The target is a DUF7674 domain-containing protein from Actinomycetes.

Target sequence: MITADEVMRLLLVAAPSSAGIWDESGSDPTDDVEDRLHYVDASAFARHLVGQLQAGATGELSAAFDAIERLHLEGDDGVRELATIGYLEGLQSAASRAGVEASEIEAYLGPESLRWWRGLDVFWSGGAPVVRPQD

Starting minibinder sequence: MTEEEIRELIERYAGGNPKMLEKLFEEVEKGDNARAMLIYILRQIEKRKKRKDEKSRKIIKVLEALLERILERNGWSEDDLRKLNLFDPV

The two are predicted to dock like this:
């Protein structure tokens, strides 16, 4: 199973251009507030991928989205939640802000990621009380 | 609560290492991932409520101020908060 501590490395391997994002992710695990700011990292990574898509710099995108698919398939409970509520949610928000069509992101999503992406859409539209994977 | 008041709370209650709370506040102020920040903050409040010391209570006050900030900026209510349910990974 992929643990939260492994996520940064997996995404950096998939998308080396993201190296600058991760400088802030090494927060002290003994801090009373937070061991790690995983959701802040996810938001920043999502903005990075959307920026690459906007710029036509698509060389890393398939590998990055395959890594996110691995988080859904191989992650522990916390990592699977992070993949959906952090990374996919971040992608939906970043795409909306940038004026990027959702279908452009959807084209890169693996099968499990796509089920959760649709689940987010249903949840935010008021169609479900919790985020569920949607076939 | 105002942005200045929240920064003062962070300085006072972060226990000498405000870095994590400051980063969280900066992300909240960007406002481009409000839904994820809201869920994260709610989980952090719940996690820290299980601890029974004064330091945890102070951090919860900061987290609650950030929560209110997100709700205000997005025009969300307590009813909207109930709809932002915790993700169930199973």
């Amino acid at each position: 199973m992929i643990t939260a501590d492994e996520v940064m490395r997996l995404l950096l391997v998939a998308a080396p251009s993201s190296a600058g994002i991760w400088d802030e992710s090494g927060s002290d695990p003994t801090d009373d507030v937070e061991d790690r700011l995983h959701y802040v990292d996810a938001s920043a990574f999502a903005r990075h991928l959307v920026g690459q898509l906007q710029a036509g710099a698509t060389g890393e995108l398939s590998a990055a989205f395959d890594a996110i698919e691995r988080l859904h398939l191989e992650g522990d409970d916390g990592v699977r939640e992070l993949a959906t509520i952090g990374y996919l949610e971040g992608l939906q928000s970043a795409a909306s802000r940038a004026g990027v069509e959702a279908s452009e992101i959807e084209a890169y999503l693996g099968p499990e990621s796509l089920r959760w992406w649709r689940g987010l859409d249903v949840f935010w539209s008021g169609g479900a009380p919790v985020v569920r994977p949607q076939d | 609560m105002t942005e200045e008041e929240i920064r003062e709370l962070i300085e006072r209650y972060a226990g000498g290492n405000p870095k994590m709370l400051e980063k969280l506040f900066e992300e909240v102020e960007k406002g481009d991932n409000a839904r994820a920040m809201l869920i994260y903050i709610l989980r952090q409040i719940e996690k820290r409520k299980k601890r029974k010391d004064e330091k945890s209570r102070k951090i919860i006050k900061v987290l609650e101020a950030l929560l209110e900030r997100i709700l205000e900026r997005n025009g969300w209510s307590e009813d909207d908060l109930r709809k932002l349910n915790l993700f169930d990974p199973v």

All structures and binding outcomes here are computed predictions, and none has been measured.

Looking at the binder swap R35Y, the predicted binding verdict is neutral. In the binder's third helix, R35 forms a salt bridge with target E89, hydrogen bonds to Q92 and rests against W124. Tyrosine gives up the salt bridge and the Q92 bond but adds contact with target I85 and F123, while binder L84 loses touch with F123 and W124. Gains and losses may cancel, and the starting design remains the baseline.

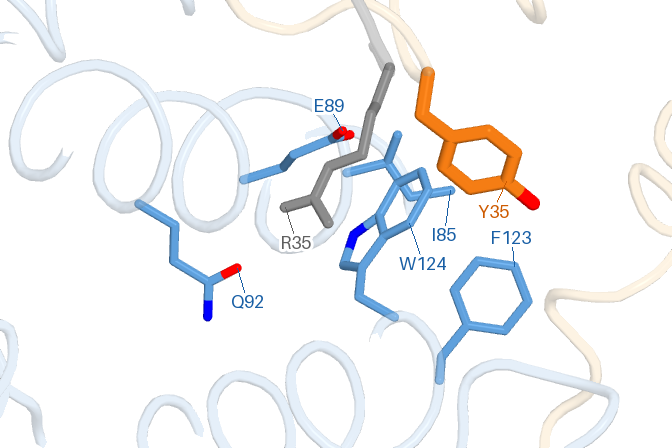
R35Y near target I85, E89, Q92, F123 and W124, with the old side chain gray, the new one orange and target residues blue. Throughout, dashed lines are the polar contacts of just the one model drawn; the description keeps to bonds found in a majority of the models.

The E27R variant is expected to bind less tightly than the baseline. From the second helix, E27 touches target V40, hydrogen bonds to S43 and pairs with R47. Arginine would put a positive charge beside that target arginine, a plausible source of repulsion, although the variant has no reliable pose to confirm it. E27 stays.

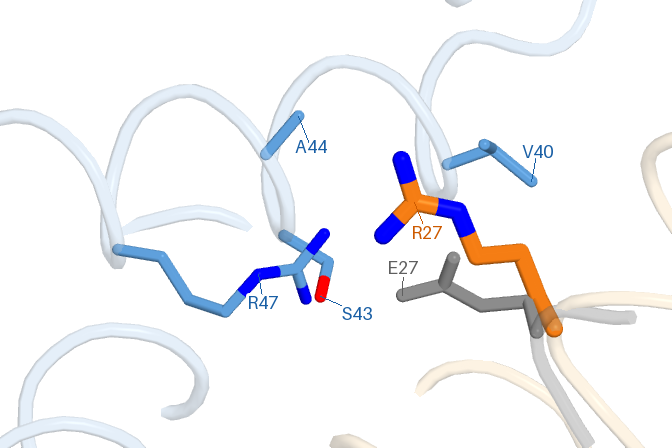
E27R beside target V40, S43 and R47.

The modelled complex with the N33V variant is weaker than the baseline. N33 sits in the loop before the binder's third helix and hydrogen bonds to target S43. Valine's side chain cannot make that bond, which may explain the decline, but the model cannot place this variant with confidence. The swap is dropped.

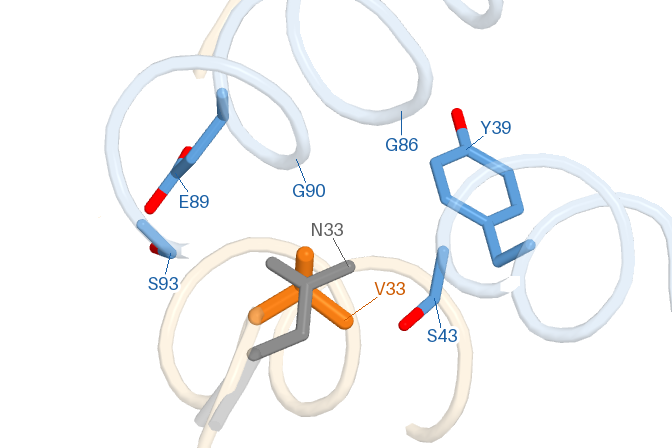
N33V among target Y39, S43, G86 and E89.

For R48S, the predicted verdict is neutral. R48, in the third helix, only grazes target D31 and D32, so a short serine may have little to lose. The variant's pose is uncertain, however, which makes the tie weak evidence. The baseline is unchanged.

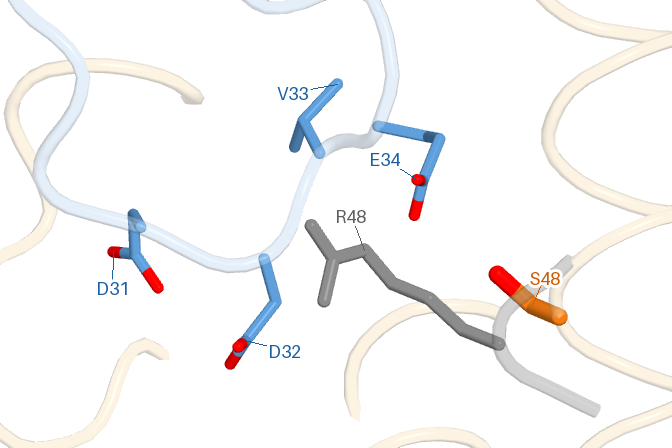
R48S near target residues D31 to E34.

The I39V variant should, by prediction, bind about as well as the baseline. Both side chains lie against target I85 from the third helix. Valine is one carbon smaller but still branched and hydrophobic, which seems sufficient here. With no gain, I39 stays.

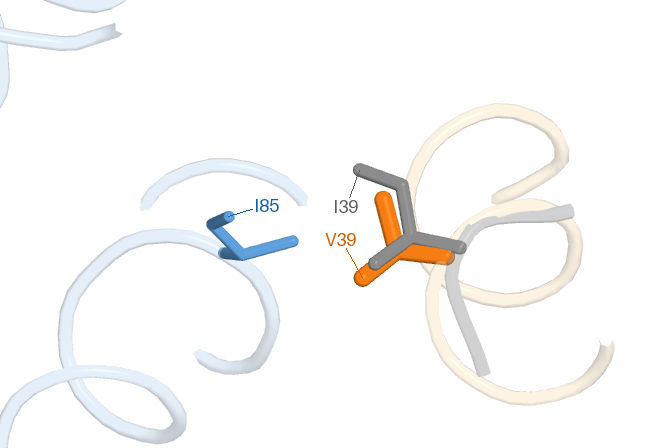
I39V next to target I85.

With N33P, the complex is predicted to hold less tightly than the baseline. Like valine, proline removes the amide that bonds to target S43, and it also restricts the loop's backbone. Again no dependable pose emerges, but the two results together suggest that this polar side chain matters. N33 is retained.

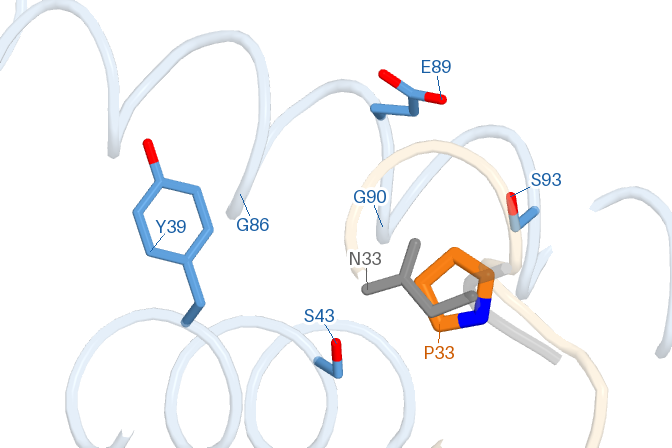
N33P among target Y39, S43, G86 and E89.

Turning to R48Y, the computed verdict is neutral. Where arginine brushes the target's acidic loop, tyrosine makes no lasting contact. Since neither a small nor an aromatic replacement shifts the outcome much, position 48 probably contributes little in this baseline, which stands.

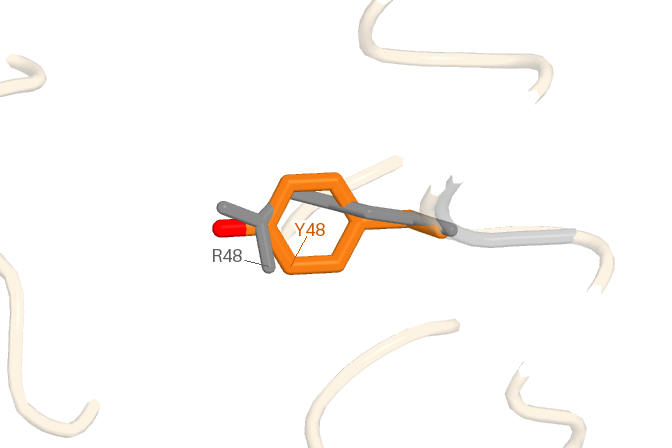
R48Y with the old binder laid onto the new pose and no target residue close enough to draw.

The K47L variant is expected to match the baseline. K47, in the third helix, forms a salt bridge with target D35. Leucine has no stable target contact, though binder L86 now meets target F123. The bridge may be worth little, as is common for exposed ion pairs, or the new contact may compensate. The swap is not kept.

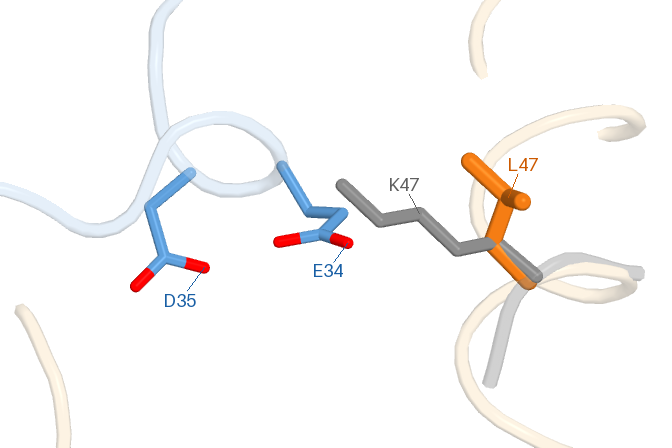
K47L near target E34 and D35.

The M37I complex is modelled as about as tight as the baseline. Methionine reaches from the third helix to target Y39 and V40. The shorter isoleucine reaches only V40, which binder K23 now also touches. This patch apparently tolerates a different hydrophobic shape without rewarding it, so M37 stays.

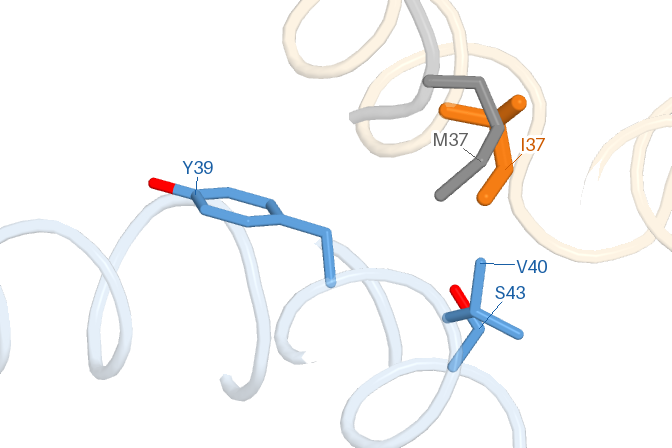
M37I beside target Y39, V40 and S43.

For R35N, the prediction is again neutral. Asparagine replaces the salt bridge to target E89 with a hydrogen bond and still touches W124. Elsewhere, binder D32 gains a salt bridge with target R97, while binder L84 slips off W124. As with tyrosine, a positive charge seems unnecessary at position 35. The baseline holds.

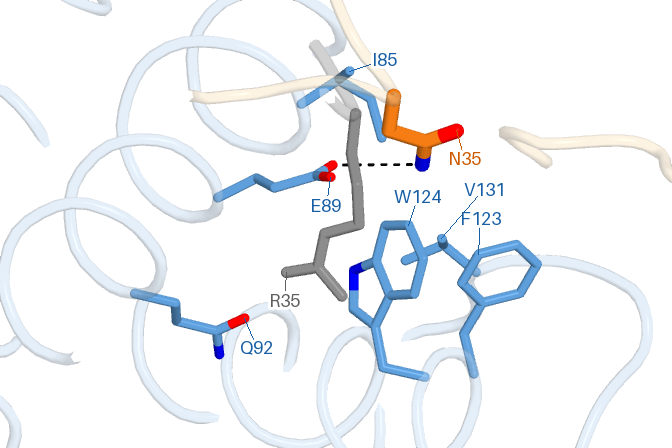
R35N near target I85, E89, Q92 and W124.

The L84I variant is predicted to bind as well as the baseline. In the fifth helix, leucine lies against target F123 and W124, whereas isoleucine keeps only W124. Covering part of this aromatic pair may be enough. L84 is retained.

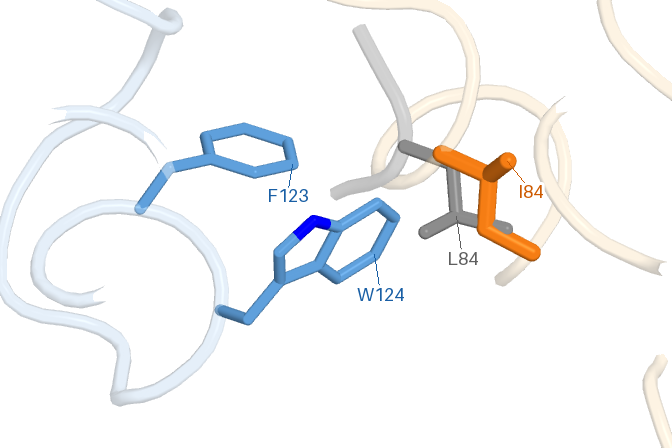
L84I against target F123 and W124.

The complex with A36F is computed to be weaker than the baseline. A36, in the third helix, lightly touches target Y39, I85 and E89. A phenyl ring probably cannot fit among these neighbors, though without a trustworthy pose the clash is an inference. Alanine stays.

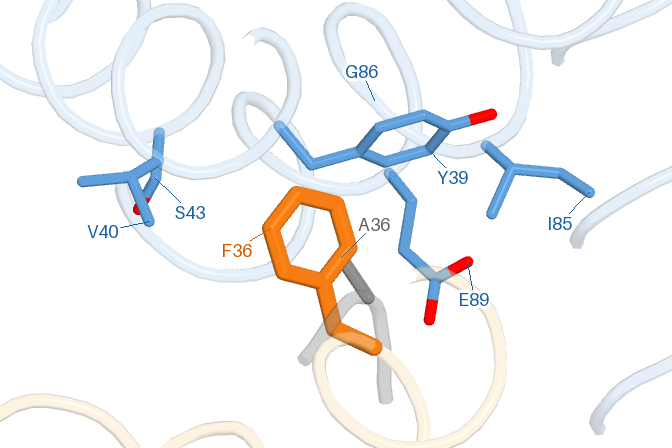
A36F among target Y39, S43, I85 and E89.

Looking at N85D, the predicted verdict is neutral. The asparagine in the fifth helix has no consistent target contact, and aspartate touches target V130. A valine offers a carboxylate no charged or hydrogen-bonding side chain, which may be why the contact brings no benefit. The swap is set aside.

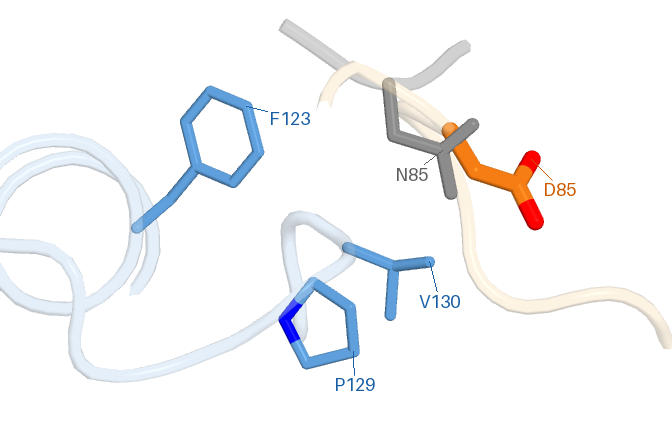
N85D near target F123, P129 and V130.

The Y40R variant is expected to bind more weakly than the baseline. Binder Y40, in the third helix, leans against target Y39. A flexible, charged arginine is likely a poor substitute for that ring, even with acidic target residues nearby. Its placement is too uncertain to say more, and Y40 remains.

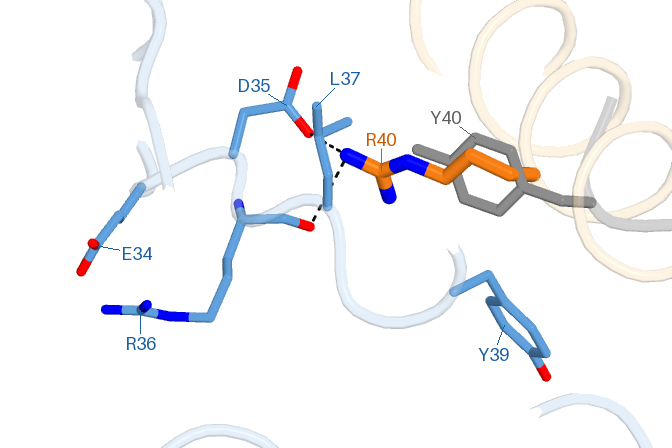
Y40R near target D35, R36, L37 and Y39.

With I59N, the modelled complex is about as tight as the baseline. Neither residue holds a steady target contact from the fourth helix. Elsewhere, binder I39 gains target W124, while binder F87 loses T84 and I85. These indirect shifts may offset each other, and I59 stays.

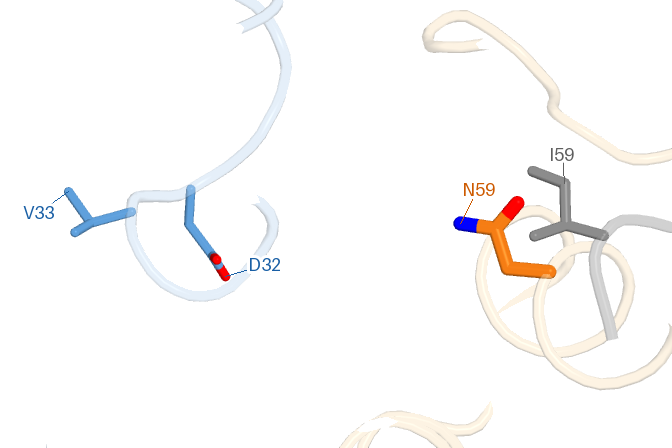
I59N near target D32 and V33.

For K55R, the computed verdict is neutral. Lysine in the fourth helix has no persistent partner, whereas arginine forms a salt bridge with target D31. As K47L hinted, a single ion pair with this acidic loop seems to count for little. The baseline is still the starting design.

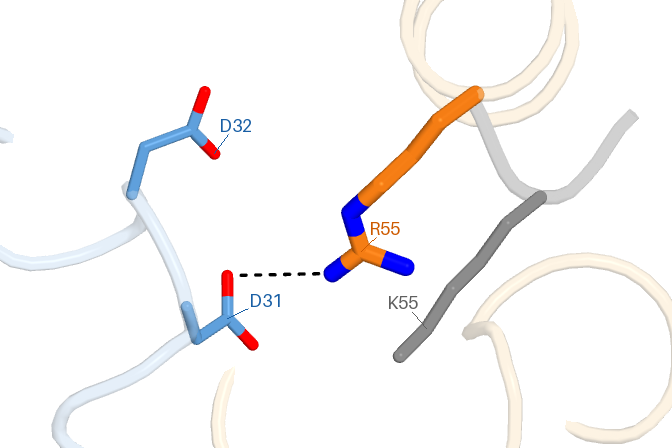
K55R beside target D31 and D32.

The R35H variant is predicted to bind far more tightly than the baseline. Histidine trades the salt bridge with target E89 for a hydrogen bond, keeps W124 and adds I85. Binder N33 gains a bond to the backbone of target G86, and binder K19 meets target G26.

A compact polar ring may suit this mixed acidic and hydrophobic site. It also leaves binder L84 on target W124, which neither tyrosine nor asparagine does. Still, those two share many of its contacts, so the size of the gain is not fully explained. R35H becomes the baseline.

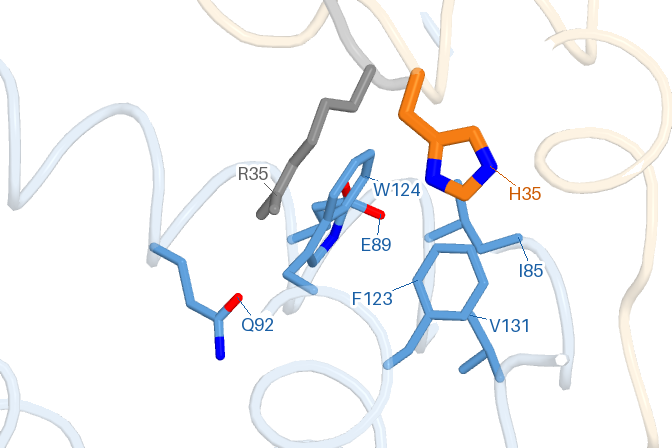
R35H near target I85, E89, Q92 and W124.

Adding L24E gives a complex predicted to be weaker than this new baseline. Leucine in the second helix just reaches target V40, while glutamate lies against target L37, putting a charge on a hydrophobic surface. Binder N33 also loses its hydrogen bonds to target S43 and G86. Either effect could contribute, and L24 stays.

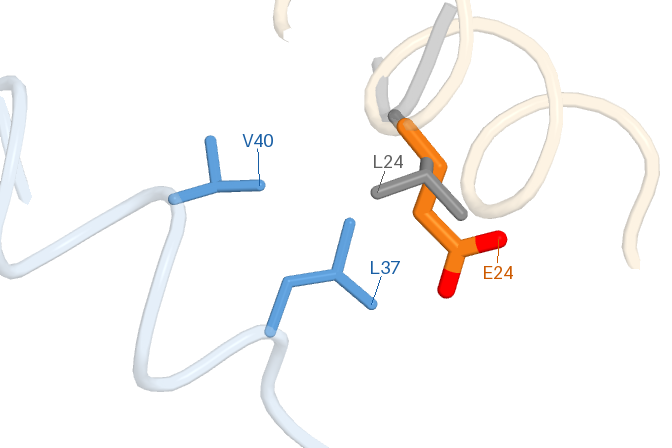
L24E beside target L37 and V40.

Looking at M20R, the predicted verdict is favorable. In the baseline, this second-helix methionine touches only target L37. Arginine keeps that contact, extends along D31, V33 and D35, and hydrogen bonds to the backbone of G26, V33, E34 and D35. Binder G15 and N17 also engage the same target loop, while K19 leaves G26. Arginine can donate hydrogen bonds in several directions, so it plausibly gathers the loop's carbonyls around it. M20R is carried forward.

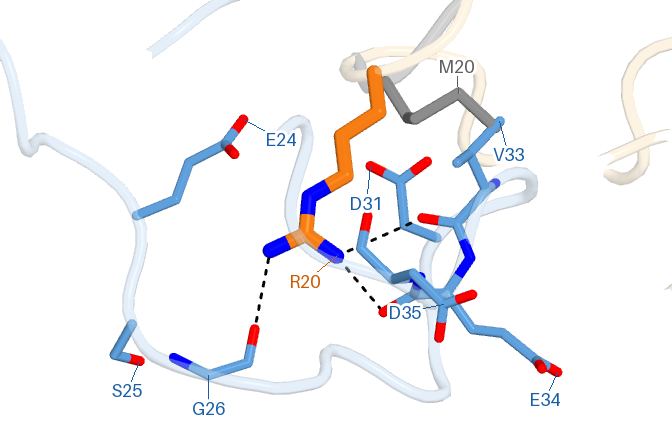
M20R among target G26, D31, V33, E34 and D35.

The best design overall combines R35H and M20R. It is predicted to bind far better than the starting design, with a confidently modelled interface.

Final minibinder sequence: MTEEEIRELIERYAGGNPKRLEKLFEEVEKGDNAHAMLIYILRQIEKRKKRKDEKSRKIIKVLEALLERILERNGWSEDDLRKLNLFDPV

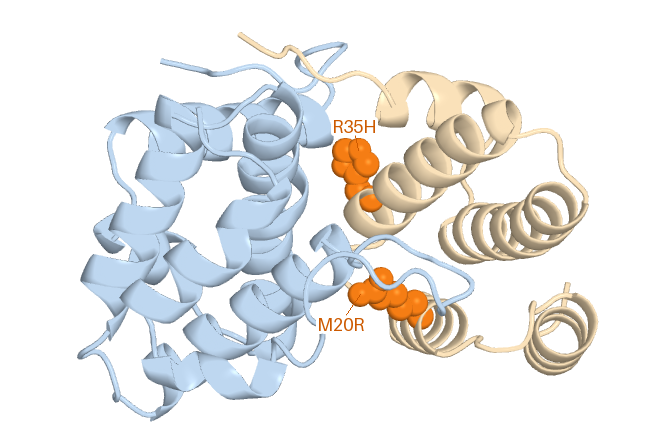
The whole final complex, with the target pale blue, the binder pale orange and the side chains that differ from the start as orange spheres.

Against this target, the predictions favor histidine at binder position 35, bonding to target E89 beside I85 and W124, and arginine at position 20, bonding to the backbone of the acidic loop. They also favor keeping an acid at 27 opposite target R47, asparagine at 33 by target S43 and G86, a small residue at 36, and tyrosine at 40 against target Y39. Binder positions 37, 39 and 84 supply hydrophobic contact and tolerate the conservative swaps tried. Binder F87 sits among target T84, I85, W116 and V131, though it is never varied.

The predictions argue against a positive charge at 27 or 40, valine or proline at 33, bulk at 36 and an acid at 24. They show little return from adding or removing a lone salt bridge to the acidic loop, where a side chain that engages the backbone fares better.